# A nanobody against a Halovibrio salipaludis sulfotransferase family protein

The target was a sulfotransferase family protein from Halovibrio salipaludis, possibly a single domain of it.

Target sequence: MQLLVETKKKAFEDLGFPVADQRQAEKLYDSFYFKGEYGPIIEFCKYGQVFQDVPFSCPELFKYLDKYYPGSKFILTIRDDEDQWYKSITRFHAKRYGSHGKTPTAEDLKCARYVRKGFMYNTVKLHGTSDDDPYNEEIMKAHYRKHNSDVYEYFKNRPNDLLVINVSDKNAYQRFINFIGIDSPYTGFPWENRT

Starting nanobody, numbered sequentially along the chain: EVKLVESGGGLVQPGGSLRLSCAASGSIDHSYLMGWYRQTPGKQRDLVADISFGQQTFYGDSVKGRFTISRDNTKNTVYLQMNSLKPEDTAVYYCYGIAITTGRYWGQGTQVTVSS

A model of the two together, with the target as the first chain:
């Protein structure tokens, strides 16, 4: 599910990587991802080397990015298990967008103001849940399993291009640094790395 | 359920070497990380080393330069070469793996004893 890094933008910038504008990426996600119109998102990646969170963490898009930017490295972030993942995301959304600590209703998501009013309703579209139960546990966990399995299967014959990292691992940053320093001269997406 | 089968433990003199093996069976095909923790009585398990399906290695500070982890993805097996063993390396060594979707699995452990 979470492809990439809820790490500090500054950590990448301190390593000399141009980190893409996340708010602009979120606008492209909102406008184009669910329509299947990946062109504008792929074009956006010409203007940075590091891409995080939505839409880059979403199903299928990583395959197109890999095709159009050969030599790119990918990081899949995971939790200890699907239960921890589900508890983490539902707790965070309940606190930020829910009513009185409960998970958000469809109406809560449609009325929440982040990026634009109703942006958070994209959570329902992304996970394949419904207005009656936007945070259905079985459906969300199935989404988590499917995305992680799809990423693993896509890279299993090219394992040097993928790092899987547990966000709870106290060694996560060191594993990341080792990955970036070890495997390739190509570390991101300026288009000249495509030759 | 996934089974991890460890082998290669035993008694060795200080300065000696041992090689541990851990083979995974069952449905651990999506194991992204495999490796070892070790535990002495009354203490928590400490990370010794692990290796991803992509051959990215990680070592605990106390074993860097002395231990080497390797992985054969076709056999779903991980190996730990332990050189220059010290008495403080004495512990039960637990193989572990992490499936990409379902979480962490542990072996039964194998005793390593470093003593004169």
């Amino acid at each position: 599910m979470q492809l990439l890094v809820e790490t500090k933008k500054k950590a990448f910038e301190d390593l000399g990587f141009p980190v893409a504008d996340q708010r602009q990426a979120e606008k492209l996600y909102d406008s184009f991802y669910f329509k299947g119109e990946y062109g504008p998102i792929i074009e956006f990646c010409k203007y940075g080397q590091v891409f995080q969170d939505v839409p880059f963490s979403c199903p299928e898009l990583f395959k197109y990015l890999d095709k159009y930017y050969p030599g790119s490295k990918f990081i899949l972030t995971i939790r200890d298990d699907e239960d921890q993942w589900y508890k983490s995301i539902t707790r965070f959304h309940a606190k930020r967008y829910g009513s009185h600590g409960k998970t958000p209703t469809a109406e809560d998501l449609k009325c929440a103001r982040y990026v634009r009013k109703g942006f958070m309703y994209n959570t329902v579209k992304l996970h394949g849940t419904s207005d009656d139960d936007p945070y259905n546990e079985e459906i969300m966990k199935a989404h988590y399993r499917k995305h992680n399995s799809d990423v693993y299967e896509y890279f299993k014959n090219r394992p040097n291009d993928l790092l899987v990292i547990n966000v709870s691992d106290k060694n996560a940053y060191q594993r990341f640094i080792n990955f970036i320093g070890i495997d390739s001269p190509y570390t991101g997406f300026p288009w000249e790395n495509r030759t | 359920e996934v089974k991890l089968v460890e082998s290669g433990g035993g008694l060795v003199q200080p300065g000696g070497s041992l090689r541990l093996s851990c083979a995974a069976s069952g449905s651990i095909d999506h194991s992204y990380l495999m490796g070892w923790y070790r535990q002495t009585p009354g203490k928590q398990r400490d990370l010794v080393a692990d290796i991803s399906f992509g051959q990215q290695t990680f070592y605990g500070d106390s074993v860097k330069g002395r231990f080497t982890i390797s992985r054969d993805n076709t056999k779903n097996t991980v190996y730990l070469q332990m050189n220059s063993l010290k008495p403080e390396d004495t512990a039960v060594y637990y193989c572990y793996g992490i499936a990409i979707t379902t979480g962490r699995y542990w072996g039964q452990g194998t005793q390593v004893t470093v003593s004169s």

Every structure and binding effect I describe was predicted by computation, not measured in a laboratory.

## CDR3 and its surroundings

The way I saw it, I100V, in the binder's CDR3, was a predicted gain for binding. The isoleucine had rested against target L76, N148 and V164. Valine, one carbon smaller, gave up L76, kept the other two, reached target Y152 and made a backbone hydrogen bond to N148.

Elsewhere, binder H30 and T101 picked up target S149, while binder Y32 lost target I78 and binder Q56 lost its hydrogen bond to the backbone of target L162. My inference was that the smaller side chain let the loop settle differently against the target helix. This variant became the working design.

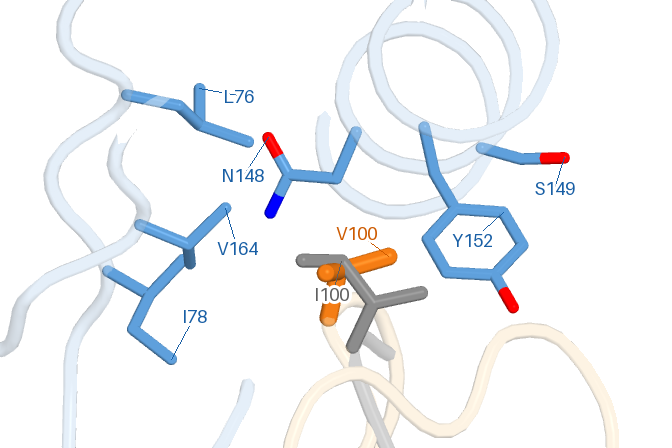
I100V with target L76, I78, N148, S149, Y152 and V164, showing the old side chain in gray, the new one in orange and the target in blue. Dashes in these pictures mark polar contacts in a single prediction; the text counts only contacts that most of the models share.

One would have expected the Y96P variant, compared with the working design, to bind far more weakly. Binder Y96, at the base of CDR3, had only grazed target R175, yet with proline the model found no reliable bound arrangement. So small a contact hardly explained that. Proline lacks a backbone NH and restricts the chain, so it may have disturbed the strand supporting the loop.

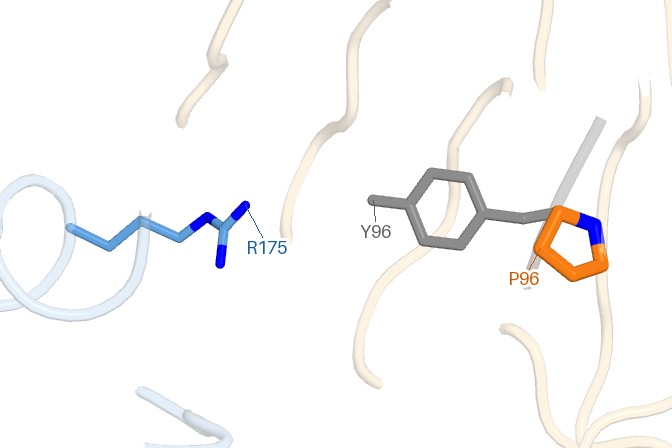
Y96P beside target R175.

## CDR2 and the region around target R175

For F58Q, the computed call was weaker binding than the working design. The binder's CDR2 phenylalanine had lain across target N171, Q174 and R175, and glutamine retained only N171. Those target residues are polar, but their side chains also offer carbon stretches and flat groups for a ring to rest on. Glutamine probably covered that surface less well, and F58 stayed.

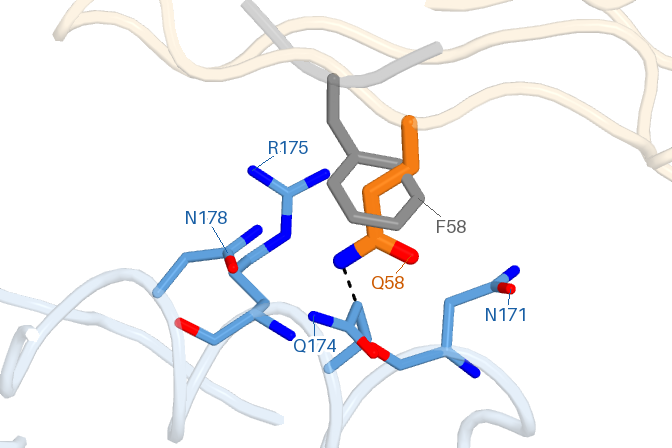
F58Q with target N171, Q174, R175 and N178.

Once D50P and T102S were made together, the binder was predicted to grip the target far more loosely. Binder D50 in CDR2 had formed a salt bridge with target R175, whereas binder T102 in CDR3 had just brushed target D80 and D81. The variant gave no dependable complex. I suspected the lost charge or the proline's backbone constraint, but the pair could not be separated, and neither was kept.

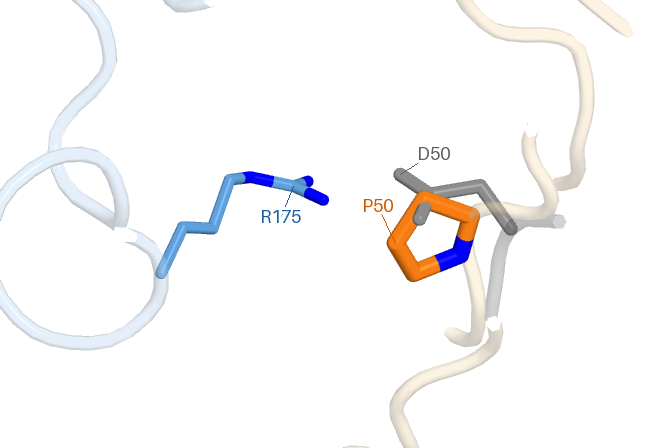
D50P near target R175, with the variant laid onto the earlier design's pose.

The next variant paired D50W with Q56L, and the predicted consequence was much worse binding. Besides the salt bridge from binder D50, the working design had a hydrogen bond from binder Q56 to the backbone of target P159. Neither tryptophan nor leucine could reproduce the side-chain chemistry it replaced, and no convincing placement emerged. Either substitution could have been responsible, and both were dropped.

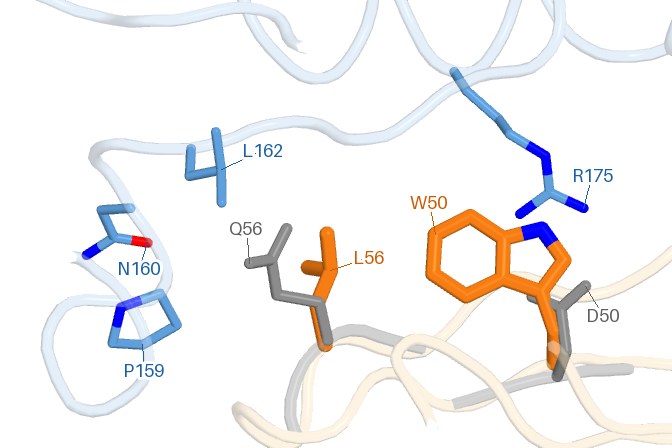
D50W and Q56L with target P159, N160, L162 and R175, the variant overlaid on the earlier design's pose.

## The CDR loops between target Y152 and R175

To my eye, Y32V was a large predicted loss for binding. This CDR1 tyrosine had both packed against target V164 and hydrogen-bonded to its backbone. Valine has neither the reach nor the hydroxyl, which plausibly explained why the variant could not be docked with confidence. The tyrosine remained.

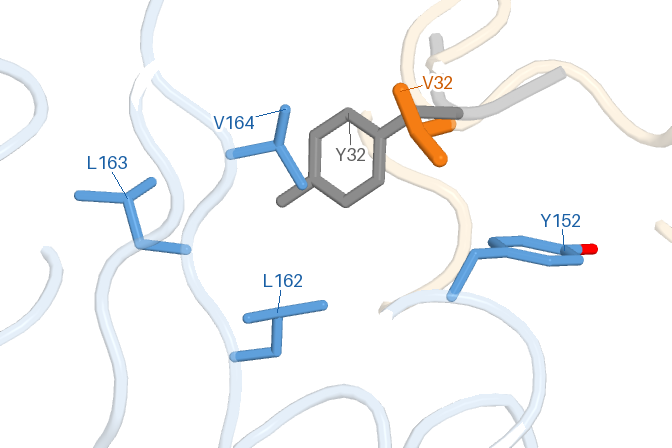
Y32V with target Y152, L162, L163 and V164.

The I98K variant would be expected to bind more tightly than the working design. In CDR3, the binder's isoleucine had scarcely met target I78. Lysine, long and positively charged, formed a salt bridge with target D169, apparently putting an underused position to work.

The neighbours adjusted too. Binder Y32 regained target I78 and traded its hydrogen bond to the V164 backbone for one to D169. Binder D29 gained a backbone hydrogen bond to target Y152, while binder H30 lost its hydrogen bond to target S149 and binder T101 lost its packing there. I98K joined I100V in the working design.

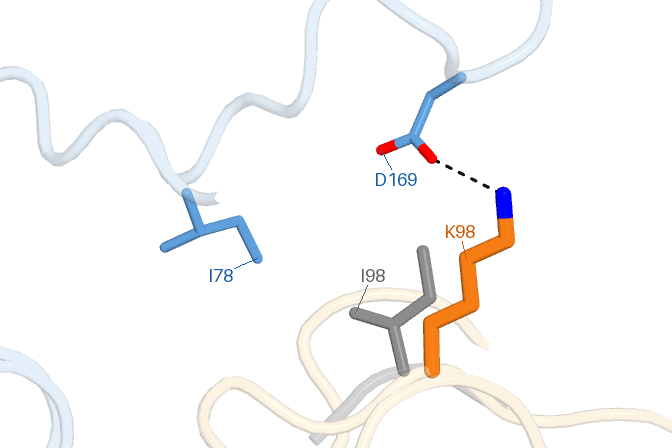
I98K with target I78 and D169.

With D29S and D50N together, the prediction was for greatly weakened binding. In CDR1, serine preserved the binder's backbone hydrogen bond to target Y152. Asparagine at binder position 50, however, exchanged the R175 salt bridge for a hydrogen bond to target N171. Binder F58 also came away from target Q174 and R175, and binder Y32 lost its packing on target D169.

Asparagine is nearly aspartate's shape without the charge, so these contacts pointed toward the charge mattering. That remained an inference, since D50 was never changed alone. The pair was discarded.

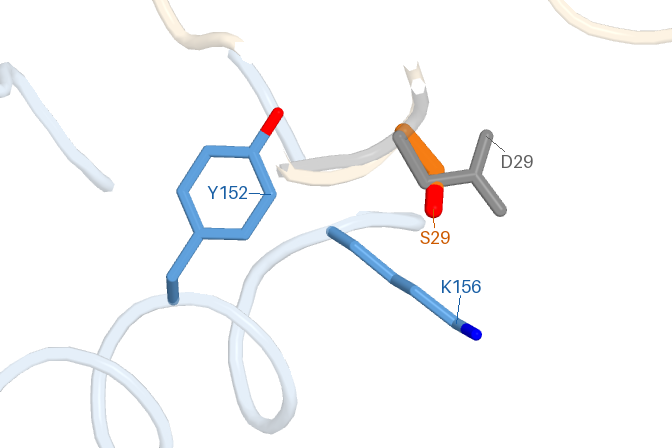
D29S with target Y152 and K156.

Once F58M was made, the modelled grip was looser than the working design's. Methionine touched the same target residues as phenylalanine, N171, Q174 and R175, so the contacts did not explain the decline. Perhaps a flexible, unbranched chain, like glutamine's earlier, made a less settled cover. Phenylalanine was retained.

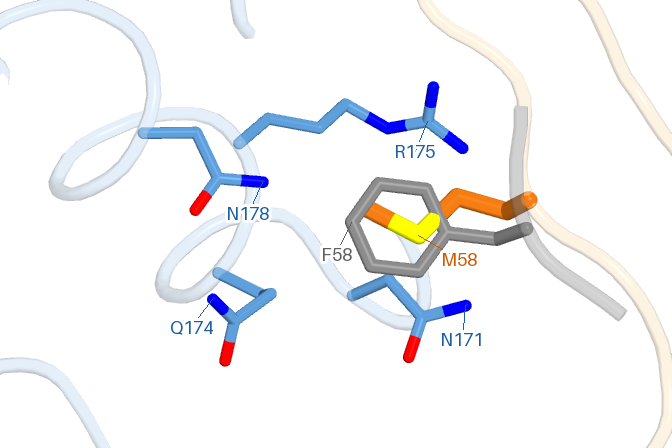
F58M with target N171, Q174, R175 and N178.

Then came L33P, whose computed consequence was a steep fall in binding. Binder L33, at the end of CDR1, had made only glancing contact with target D169 and R175, but the proline variant had no trustworthy bound structure. As at position 96, I suspected the backbone, here immediately beside binder Y32. The leucine stayed.

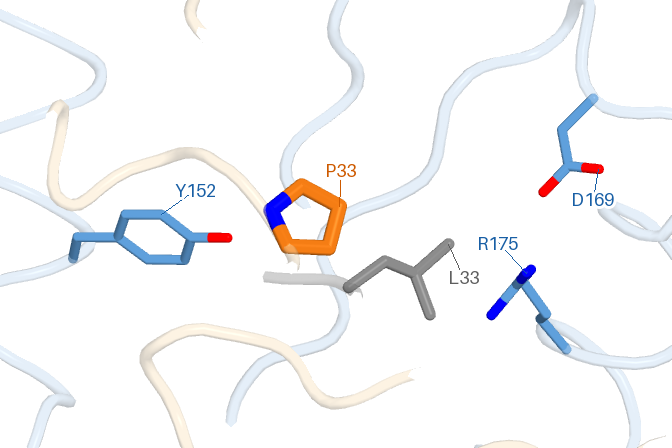
L33P with target Y152, D169 and R175.

As I read the prediction, K98L with V100Y was a heavy loss for binding. Binder K98 had supplied the salt bridge to target D169, and binder V100 had nestled against target N148, Y152 and V164, with its backbone bonded to N148. The model could no longer place the nanobody reliably. Leucine removed the charge, and tyrosine may have crowded a spot where valine had outdone isoleucine, though their shares were unknown. Neither was carried forward.

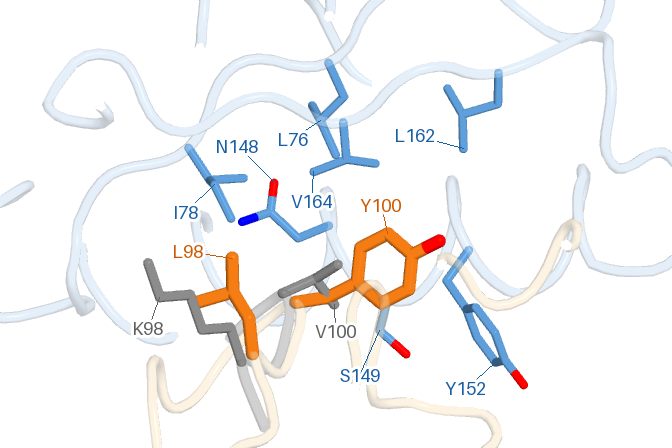
K98L and V100Y with target L76, I78, N148, S149, Y152, L162 and V164.

One would have expected the F58L variant to bind about as tightly as the working design. Leucine maintained the contacts with target N171, Q174 and R175. Binder K98 gained a hydrogen bond to the backbone of target D80, while binder Y32 let go of target D169 and framework L47 left target K170.

An aromatic ring therefore seemed dispensable here. Across the three replacements, I inferred a preference for hydrophobic bulk that was branched or ring-shaped. With no clear gain, the working design kept F58.

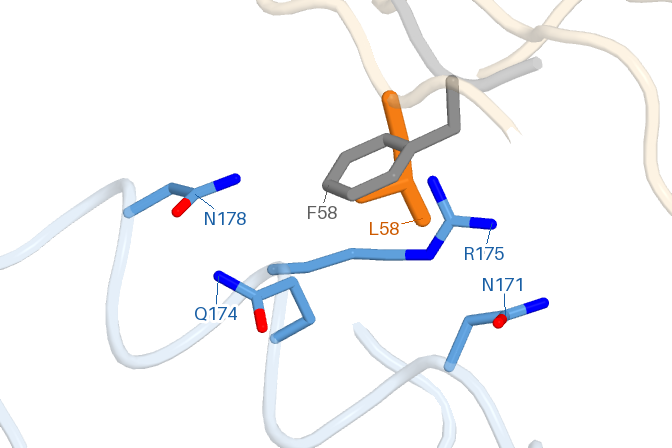
F58L with target N171, Q174, R175 and N178.

## CDR1, CDR2 and the patch around target P159

On F53R, the computed verdict was far weaker binding. The binder's CDR2 phenylalanine had sat on target Y152, P159 and L162, a largely hydrophobic patch. Arginine yielded no credible complex, perhaps because it brought a charge onto that surface and close to target K156. It was not adopted.

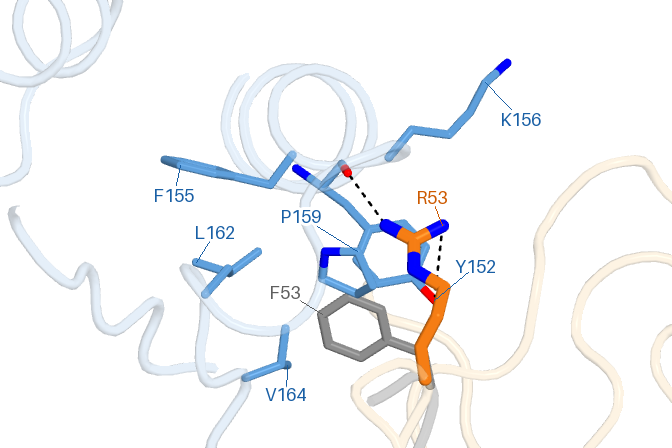
F53R with target Y152, F155, K156, P159, L162 and V164.

With Y32K and L33Y in place, the binder was predicted to hold the target much more loosely. Binder Y32 had packed against target I78, V164 and D169 and hydrogen-bonded to D169, while binder L33 had only skimmed target D169 and R175. No bound arrangement was convincing. Losing the tyrosine at 32 fitted the earlier Y32V result, but added bulk at 33 could also have contributed. Both were set aside.

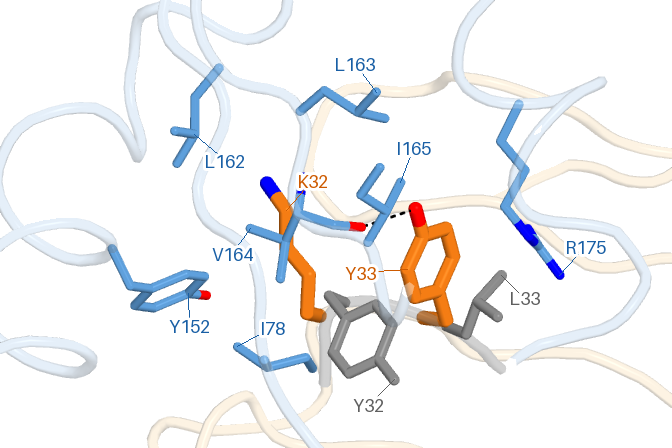
Y32K and L33Y with target I78, Y152, L162, L163, V164, I165 and R175.

For S31I together with G54N, the predicted consequence was improved binding. At binder position 31 in CDR1, isoleucine only grazed target Y152, as serine had. In CDR2, glycine had hardly reached target P159, whereas asparagine hydrogen-bonded to the backbones of both P159 and L162.

Binder H30 recovered its hydrogen bond to target S149, and binder T101 gained packing on target Y144 and N148. Binder D29 lost its bond to target Y152, and binder V100 left target V164. The asparagine offered the more visible explanation, but neither substitution was tested alone. Both entered the working design.

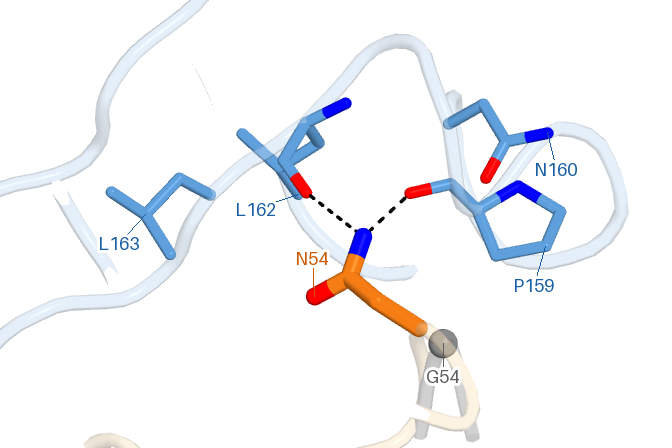
G54N with target P159, N160, L162 and L163.

## The interface as a whole

That variant was the best overall, carrying S31I, G54N, I98K and I100V. Its interface was modelled with confidence, and it was predicted to bind far better than the starting nanobody.

Final sequence: EVKLVESGGGLVQPGGSLRLSCAASGSIDHIYLMGWYRQTPGKQRDLVADISFNQQTFYGDSVKGRFTISRDNTKNTVYLQMNSLKPEDTAVYYCYGKAVTTGRYWGQGTQVTVSS

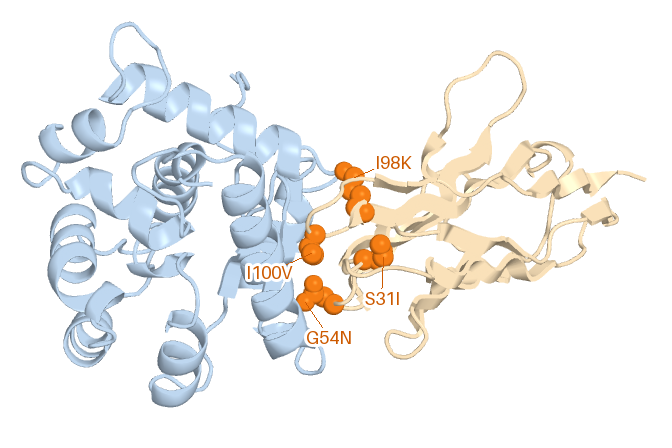
The whole final complex, with the target in pale blue, the binder in pale orange and side chains that differ from the start as orange spheres.

So what did this target want? The predictions favored two opposite charges on the binder: an acid at 50 facing target R175, and lysine at 98 facing target D169. They favored tyrosine at binder 32 over target I78, V164 and D169, phenylalanine at 53 on the Y152, P159 and L162 patch, and phenylalanine or leucine at 58 across N171, Q174 and R175.

Along the target helix bearing N148 and Y152, they favored a compact valine at binder 100, with binder H30 and T101 making further contacts. Asparagine at binder 54, introduced alongside I31, supplied hydrogen bonds to the target backbone.

They argued against proline at binder 33 or 96, valine at 32, arginine at 53, and glutamine or methionine at 58. Every variant that gave up either salt bridge also fared much worse in the predictions, although each carried a second substitution.